A minibinder against a bacterial uracil-DNA glycosylase-like protein

The binder covers a surface made of loops and neighbouring stretches of helix, where an exposed tyrosine lies among polar side chains, lysines and arginines. This surface belongs to the target, a bacterial uracil-DNA glycosylase-like domain-containing protein. Every structure and every change in binding described here is a computed prediction, with no measurement behind it.

The target sequence is: MHTRAYYHKLRAVYTPRRPKLVIIAESPPASGKYFYDLTGRVTEPLLRAVMRDILGISPDSKEEGLTKFARAGFLLVDATYTPVNKSFAPKERNAKILKDYPLLVKDLKRLLPKRNTRILLIKANICRLLDTRLQADGFNVINRGVVVPFPAYGQQVRFREAVKALLGT

The starting binder, 86 residues long, is: GAPPLAEIAGIAIAGATNDELRALLQARAAELQAKYGGELDELGAGEEDKFPPEMKELVFILEQLNDAPPDQLVERFKENYKKYKQ

Backbone model:
């Protein structure tokens, strides 16, 4: 098991000074293949999709991709840093996400110098639980009722179309 | 209803065209999306090993329809279905 601090240390290497877009995902996966962990593969579904559909690139390595992602001003944060996939029933994972919500808000306030920085939510439960909450706390969530699915399991085209519509690309 | 994936595979092996296979896969996918579309929306990383059989079928079909060039659908489907069956 890895701590919040462990994941934040890996993320810090690729954290832009002034983020232009923050993506909020559910959690680091239980597999240990965290988005910012260089021991993972460039073909991981979320990494591949954000590189292709948000950044418009096909990097040769995960390091190249994460470097370009950071240079573009993009940052990915998780709603909880407890891996909730596989080991949590849907109700329990949603309860953990809501329990950790104050930590997410604290993290966002530290990372974002301006409240108008765009926030993109990924996965139906994250969109459902956090869209109105984050907006009520003054953050610029661009989903505004649009669900962006996790980009795997046949949902890759739907992810691409939703992201392009929301980002104007 | 639409034929299940195993029956569609038999039709593809027997010599279906790309357009015929696409239509069969689209019809089956539409039926399964009506049943499982809400569950697909709730999926995240590393959750594929807990799918009901028909949900595994839906995911496989969508991947074939999304990934194959239109003129290679039968060729790619036959290759991928062998792996799916294992």

The binder meets the target with the end of its second helix, the following loop and its third helix. On helix 2, D41 and E42 form salt bridges with the target's R158 and R128. The loop gathers around the target's Y153, with backbone hydrogen bonds from G44, G46 and E47 and packing from L43, E48 and F51. On helix 3, V59 also touches that tyrosine, while L62 and N66 reach the target's G154. Each round mutates the working design, meaning the best so far, and is judged against it.

Round 1 is E48Y, in the loop. If it is applied to the binder, binding is predicted to go down. The glutamate both hydrogen-bonds to the target's Y153 and rests against it. The mutant cannot be placed reliably on the target, so we can only infer that a bulky ring is a poor substitute here. E48 stays.

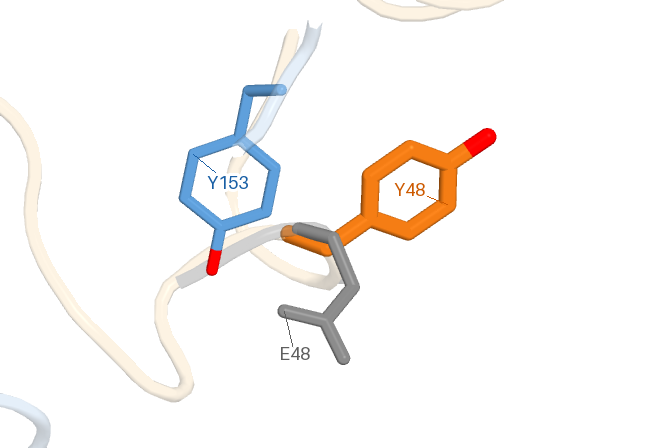
E48Y beside the target's Y153, with the old side chain in gray, the new one in orange and target residues in blue. Dashes in these pictures mark polar contacts in a single prediction; the text counts only contacts that most of the models share.

Round 2 moves to helix 3. Under V59Y, predicted binding is far worse. Valine offers a compact nonpolar surface to the target's Y153, whereas the mutant has no trustworthy bound structure. A rigid aromatic ring may be hard to accommodate, and the working design keeps V59.

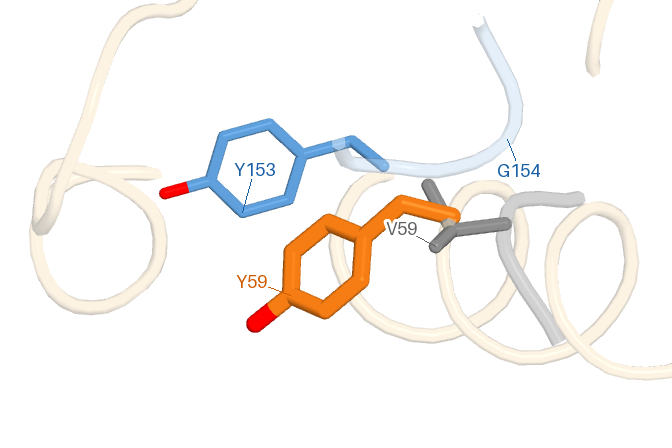
V59Y with the target's Y153 and G154.

In round 3, the computed result for L43A is tighter binding. This loop position lies against the target's Y153 as either leucine or alanine, so the contacts alone do not explain the gain. Perhaps the smaller side chain lets the loop settle more comfortably. A43 enters the working design.

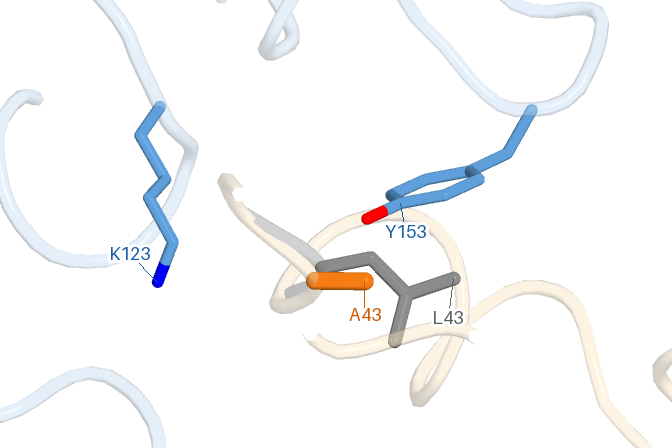
L43A near the target's K123 and Y153.

If A43I is applied, in round 4, binding is expected to fall. Isoleucine still touches the target's Y153, as alanine does. Since both leucine and isoleucine fare worse than alanine, the likely lesson is that a methyl group suffices and more bulk gets in the way. A43 remains.

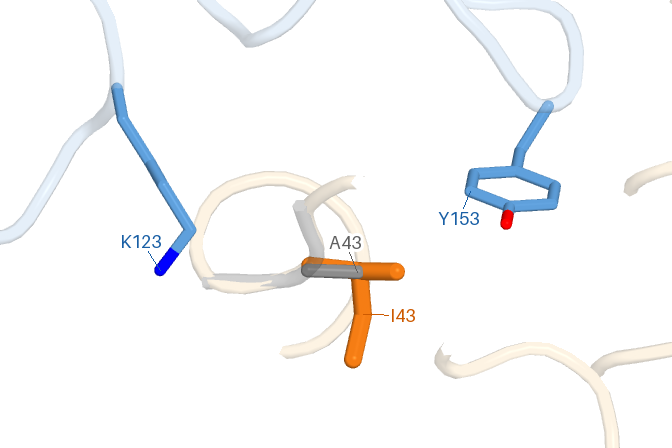
A43I near the target's K123 and Y153.

Round 5 pairs two loop mutations. Under G46E and E48D, modelled binding is better. E46 keeps the backbone hydrogen bond to the target's Y153 and adds a hydrogen bond to its S31. The shorter D48 gives up its hydrogen bond to Y153 but stays in contact. Elsewhere, the binder's A45 meets the target's P29, and the binder's D49 forms a salt bridge with the target's K86. Both mutations are carried forward, and we cannot divide the credit between them.

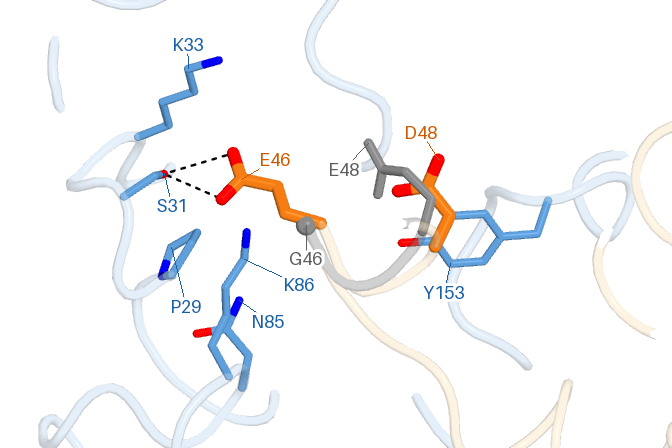
G46E and E48D among the target's P29, S31, K86 and Y153.

Round 6 tests N66Q on helix 3, and the computed result is much weaker binding. Asparagine hydrogen-bonds to the backbone of the target's G154 and leans on its V157. Glutamine carries the same amide one carbon farther out, which might spoil that fit in this design, but the complex is too uncertain to tell. The working design is unchanged.

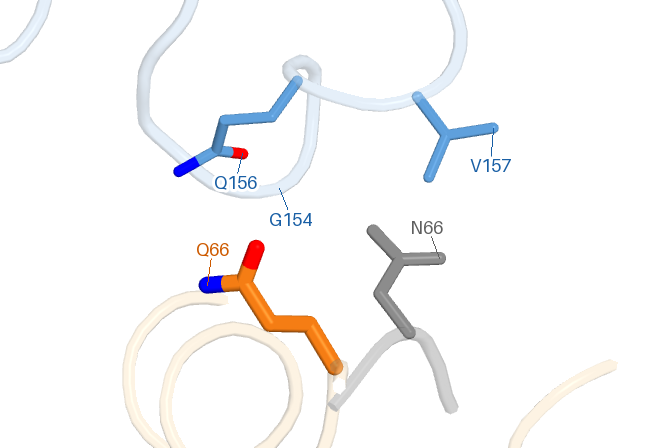
N66Q laid onto the earlier design's pose, beside the target's G154, Q156 and V157.

If E42K is applied to helix 2, in round 7, predicted binding drops sharply. The glutamate pairs with the target's R128, touches its N125 and makes a backbone hydrogen bond to its K123. No dependable placement emerges for the mutant. Reversing the charge beside basic residues plausibly turns attraction into repulsion, and E42 is kept.

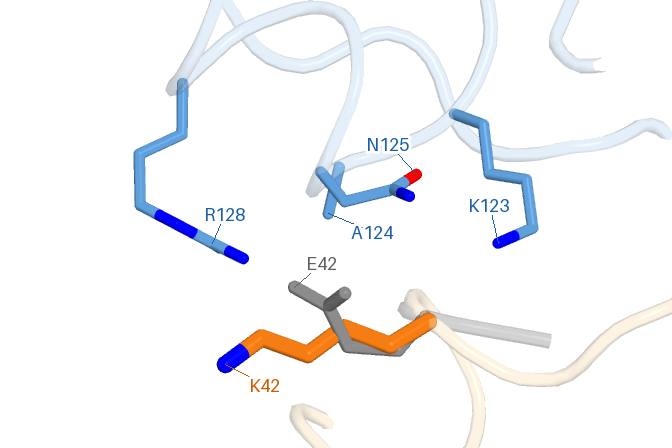
E42K overlaid on the earlier design's pose, with the target's K123, N125 and R128.

Under E46Q, in round 8, binding is predicted to be worse. Glutamine preserves the loop's hydrogen bonds to the target's S31 and Y153, although the binder's A45 loses touch with the target's P29. The two side chains have nearly the same shape, which suggests that the negative charge matters, perhaps because the target's K33 is nearby. E46 stays.

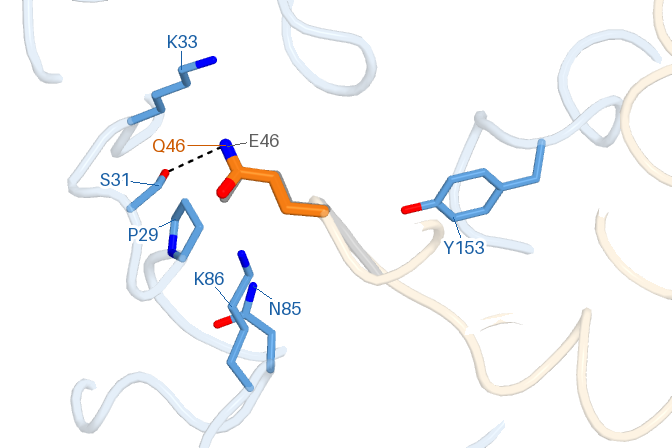
E46Q with the target's P29, S31, K33 and Y153.

For D41S on helix 2, round 9 gives weaker computed binding. Aspartate forms a salt bridge with the target's R158, a hydrogen bond with its Q155 and a backbone-to-backbone hydrogen bond with its A124. Serine merely grazes A124, and the neighbouring binder residue E42 loses contact with the target's N125. The aspartate appears to anchor this end of the helix, and it is retained.

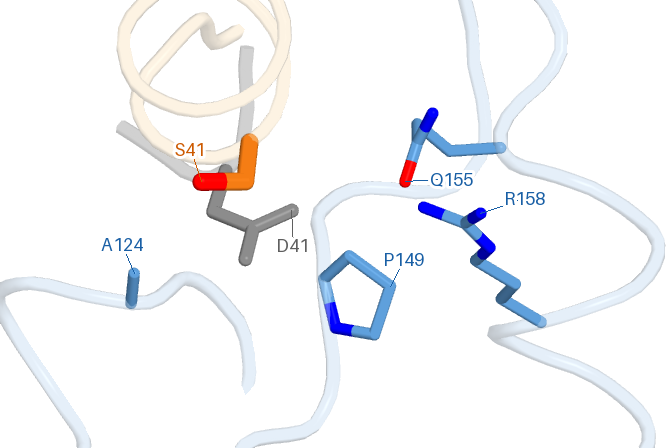
D41S with the target's A124, Q155 and R158.

Round 10 returns to the loop. If G44I is applied, binding is expected to fall steeply. Glycine hydrogen-bonds through its backbone to the target's Y153, while the mutant's position on the target is unresolved. Glycine needs little room and allows backbone angles that branched isoleucine resists, and either property could matter. G44 remains.

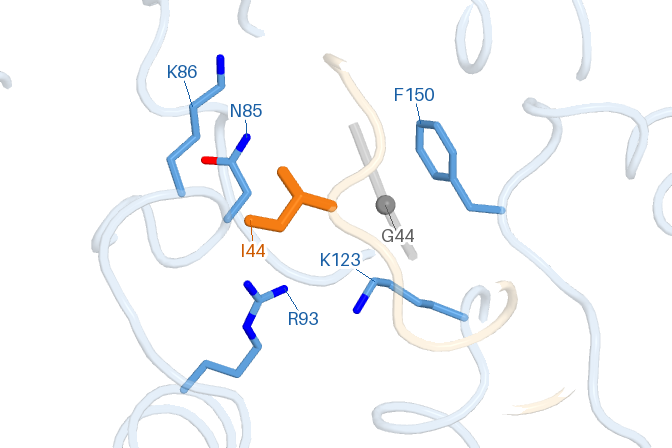
G44I laid onto the earlier design's pose, among the target's N85, R93, K123 and F150.

Under the loop mutations A45Q and D48L, in round 11, predicted binding is far worse. A45 nestles against the target's P29 and F150 and makes a backbone hydrogen bond to its N85, while D48 touches the target's Y153. The double mutant yields no reliable complex. Crowding at position 45, loss of the acid at 48, or both could be responsible, and neither mutation is kept.

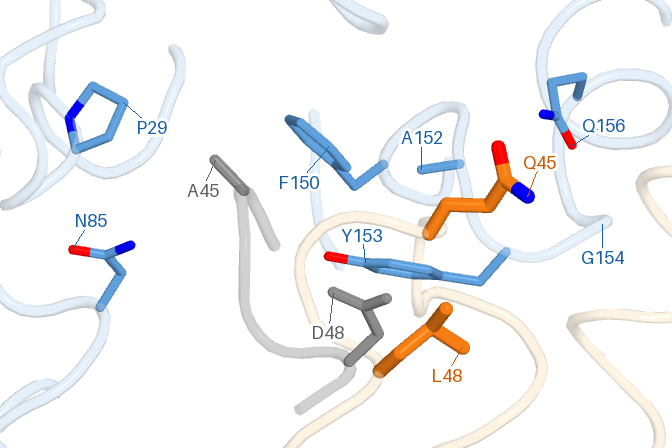
A45Q and D48L overlaid on the earlier design's pose, with the target's P29, N85, F150 and Y153.

In round 12, the computed result for G37Q is tighter binding. Glycine at this helix 2 position has no lasting contact with the target, whereas glutamine reaches out to hydrogen-bond with its Q155. The binder's K50 also comes to rest against the target's K86. Glutamine generally suits a helix better than glycine, so local stability may contribute too. Q37 joins the working design.

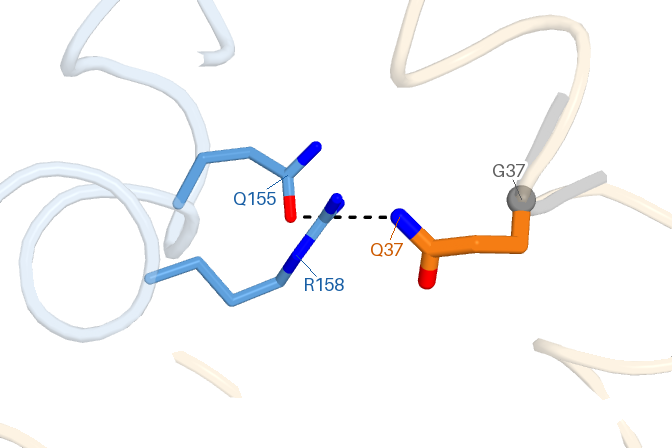
G37Q with the target's Q155 and R158.

If F51M is applied to the loop, in round 13, modelled binding goes down. Both side chains lie against the target's Y153, so no lost partner explains the result. A flat, rigid ring may support the tyrosine better than a flexible methionine does. F51 stays.

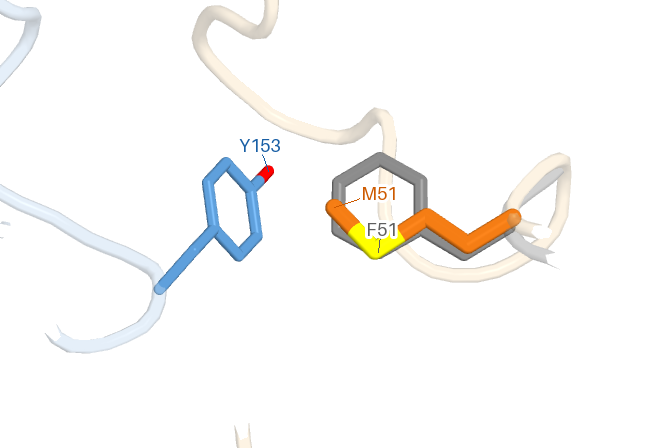
F51M beside the target's Y153.

Under V59R, in round 14, predicted binding is essentially unaffected. Arginine maintains the contact from helix 3 to the target's Y153. The binder's E42 gains a contact with the target's A124, and its E46 a backbone hydrogen bond to the target's K86, while its K50 slips off K86. Given round 2, shape seems to matter more than size here, since arginine can bend where a tyrosine ring cannot. The working design keeps valine.

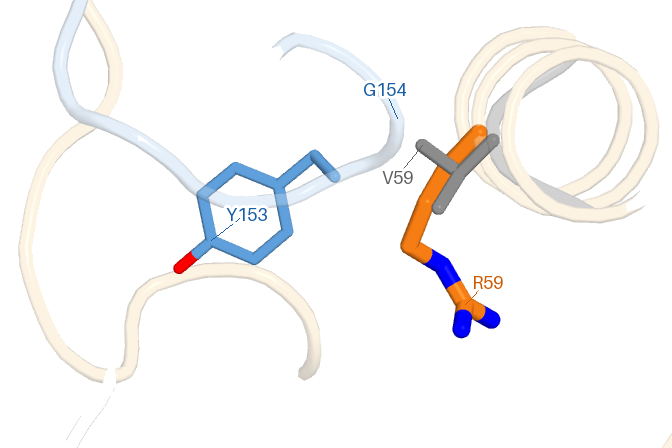
V59R with the target's Y153 and G154.

Round 15 combines D48I in the loop with L62D on helix 3, and computed binding is much weaker. I48 only brushes the target's Y153, against which aspartate rests. D62 keeps leucine's contact with the target's G154 and adds a hydrogen bond to its Q156. The binder's Q33 and D67 also gain polar contacts, but its E42, E47 and D49 lose their respective contacts with the target's N125, N85 and K86. Gains on the helices apparently fail to repay a disturbed loop, though neither mutation can be blamed alone. Both are dropped.

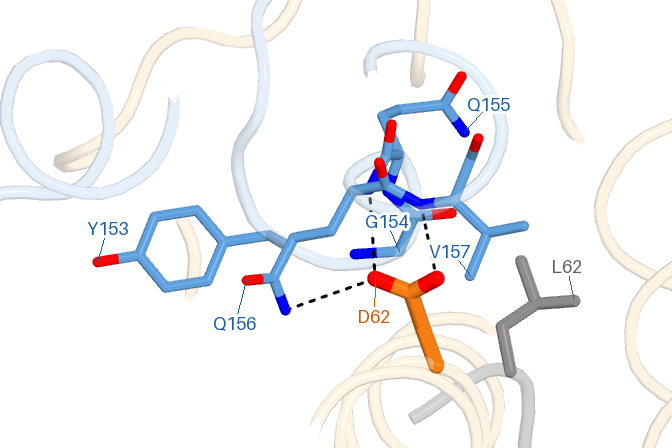
L62D with the target's Y153, G154 and Q156.

If G44R is applied, in round 16, binding is predicted to fall a long way. Arginine keeps the loop's backbone hydrogen bond to the target's Y153, and adds a salt bridge to its E26 and a hydrogen bond to the backbone of its V84. However, it presses against the target's R93 and K123, bringing positive charge close to R93, and the binder's A45 parts from the target's P29. Repulsion may contribute, but uncharged isoleucine also fares badly, which points to a need for glycine itself. G44 is kept.

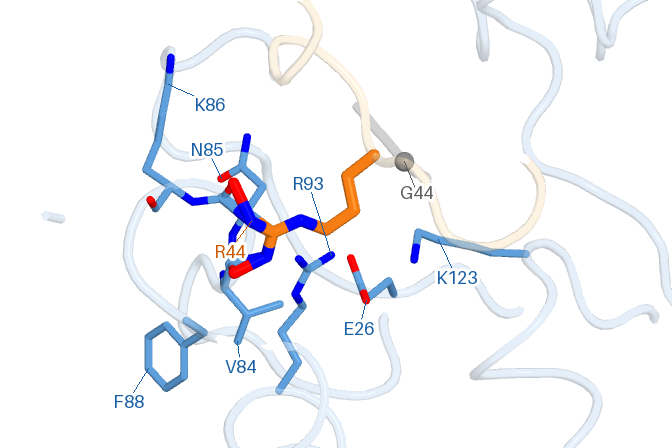
G44R among the target's E26, V84, R93 and K123.

Under E46Y, in round 17, modelled binding is worse. Tyrosine retains the backbone hydrogen bond to the target's Y153 and lies against its P29, K33 and P45. The hydrogen bond to the target's S31 disappears, as does the contact between the binder's A45 and the target's P29. As with glutamine, a neutral residue seems unable to replace the acid, and E46 remains.

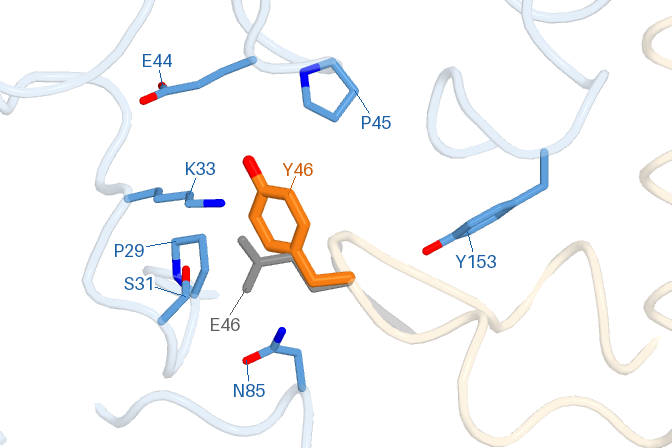
E46Y with the target's P29, S31, K33, P45 and Y153.

Round 18 revisits N66Q, and the computed result is tighter binding. In place of asparagine's hydrogen bond to the target's G154 backbone, glutamine bonds to the backbones of the target's Q156 and V157 and to the Q156 side chain, while fitting against these residues and G154. The binder's E46 gains a backbone hydrogen bond to the target's K86 and its K50 bonds to the target's N85 backbone, although its L62 leaves G154. Q66 is adopted. The only sequence difference from round 6 is G37Q, so the effect appears to depend on context. Q37 may steady the target segment around Q155, but the contacts do not establish this.

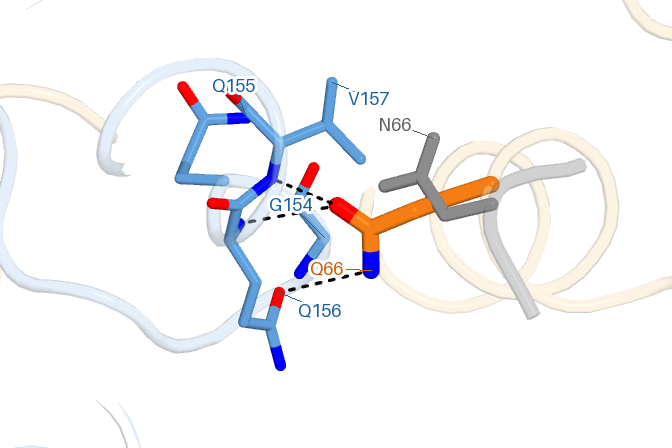
N66Q with the target's G154, Q155, Q156 and V157.

The best design overall carries G37Q, L43A, G46E, E48D and N66Q. It is predicted to bind far better than the starting binder, and its interface is modelled with confidence.

Its sequence is: GAPPLAEIAGIAIAGATNDELRALLQARAAELQAKYQGELDEAGAEEDDKFPPEMKELVFILEQLQDAPPDQLVERFKENYKKYKQ

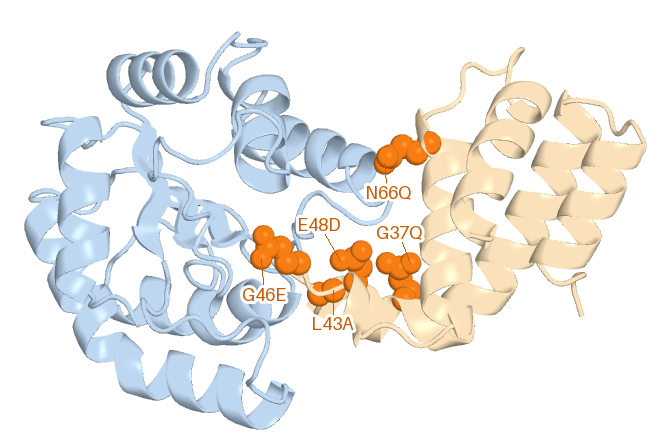
The whole final complex, with the target in pale blue, the binder in pale orange and side chains that differ from the start as orange spheres.

What the predictions favor on this target is, first, a binder loop that fits closely around the target's Y153. That means glycine at binder position 44, a small alanine at 43 and an aromatic ring at 51, supported by valine at 59, where arginine is tolerated. Alanine at 45 and an acid at 48 also seem suitable, although much of that evidence comes from paired mutations.

Second, the predictions favor acids facing the target's basic residues. In the final model, the binder's D41, E42, E46, E47 and D49 pair with the target's R158, R128, K33, R93 and K86, respectively, and every replacement tried for the acids at 41, 42 and 46 weakens predicted binding. Third, they favor glutamines that hydrogen-bond to the target's stretch from Q155 to V157, one at binder position 37 and, with that in place, another at 66.

The changes to avoid are bulk at binder positions 43 and 44, tyrosine at 46, 48 or 59, and the removal or reversal of the anchoring negative charges. New contacts deserve caution when they come at the expense of the loop's fit, because such designs can gain hydrogen bonds and salt bridges and still be predicted to bind much more weakly.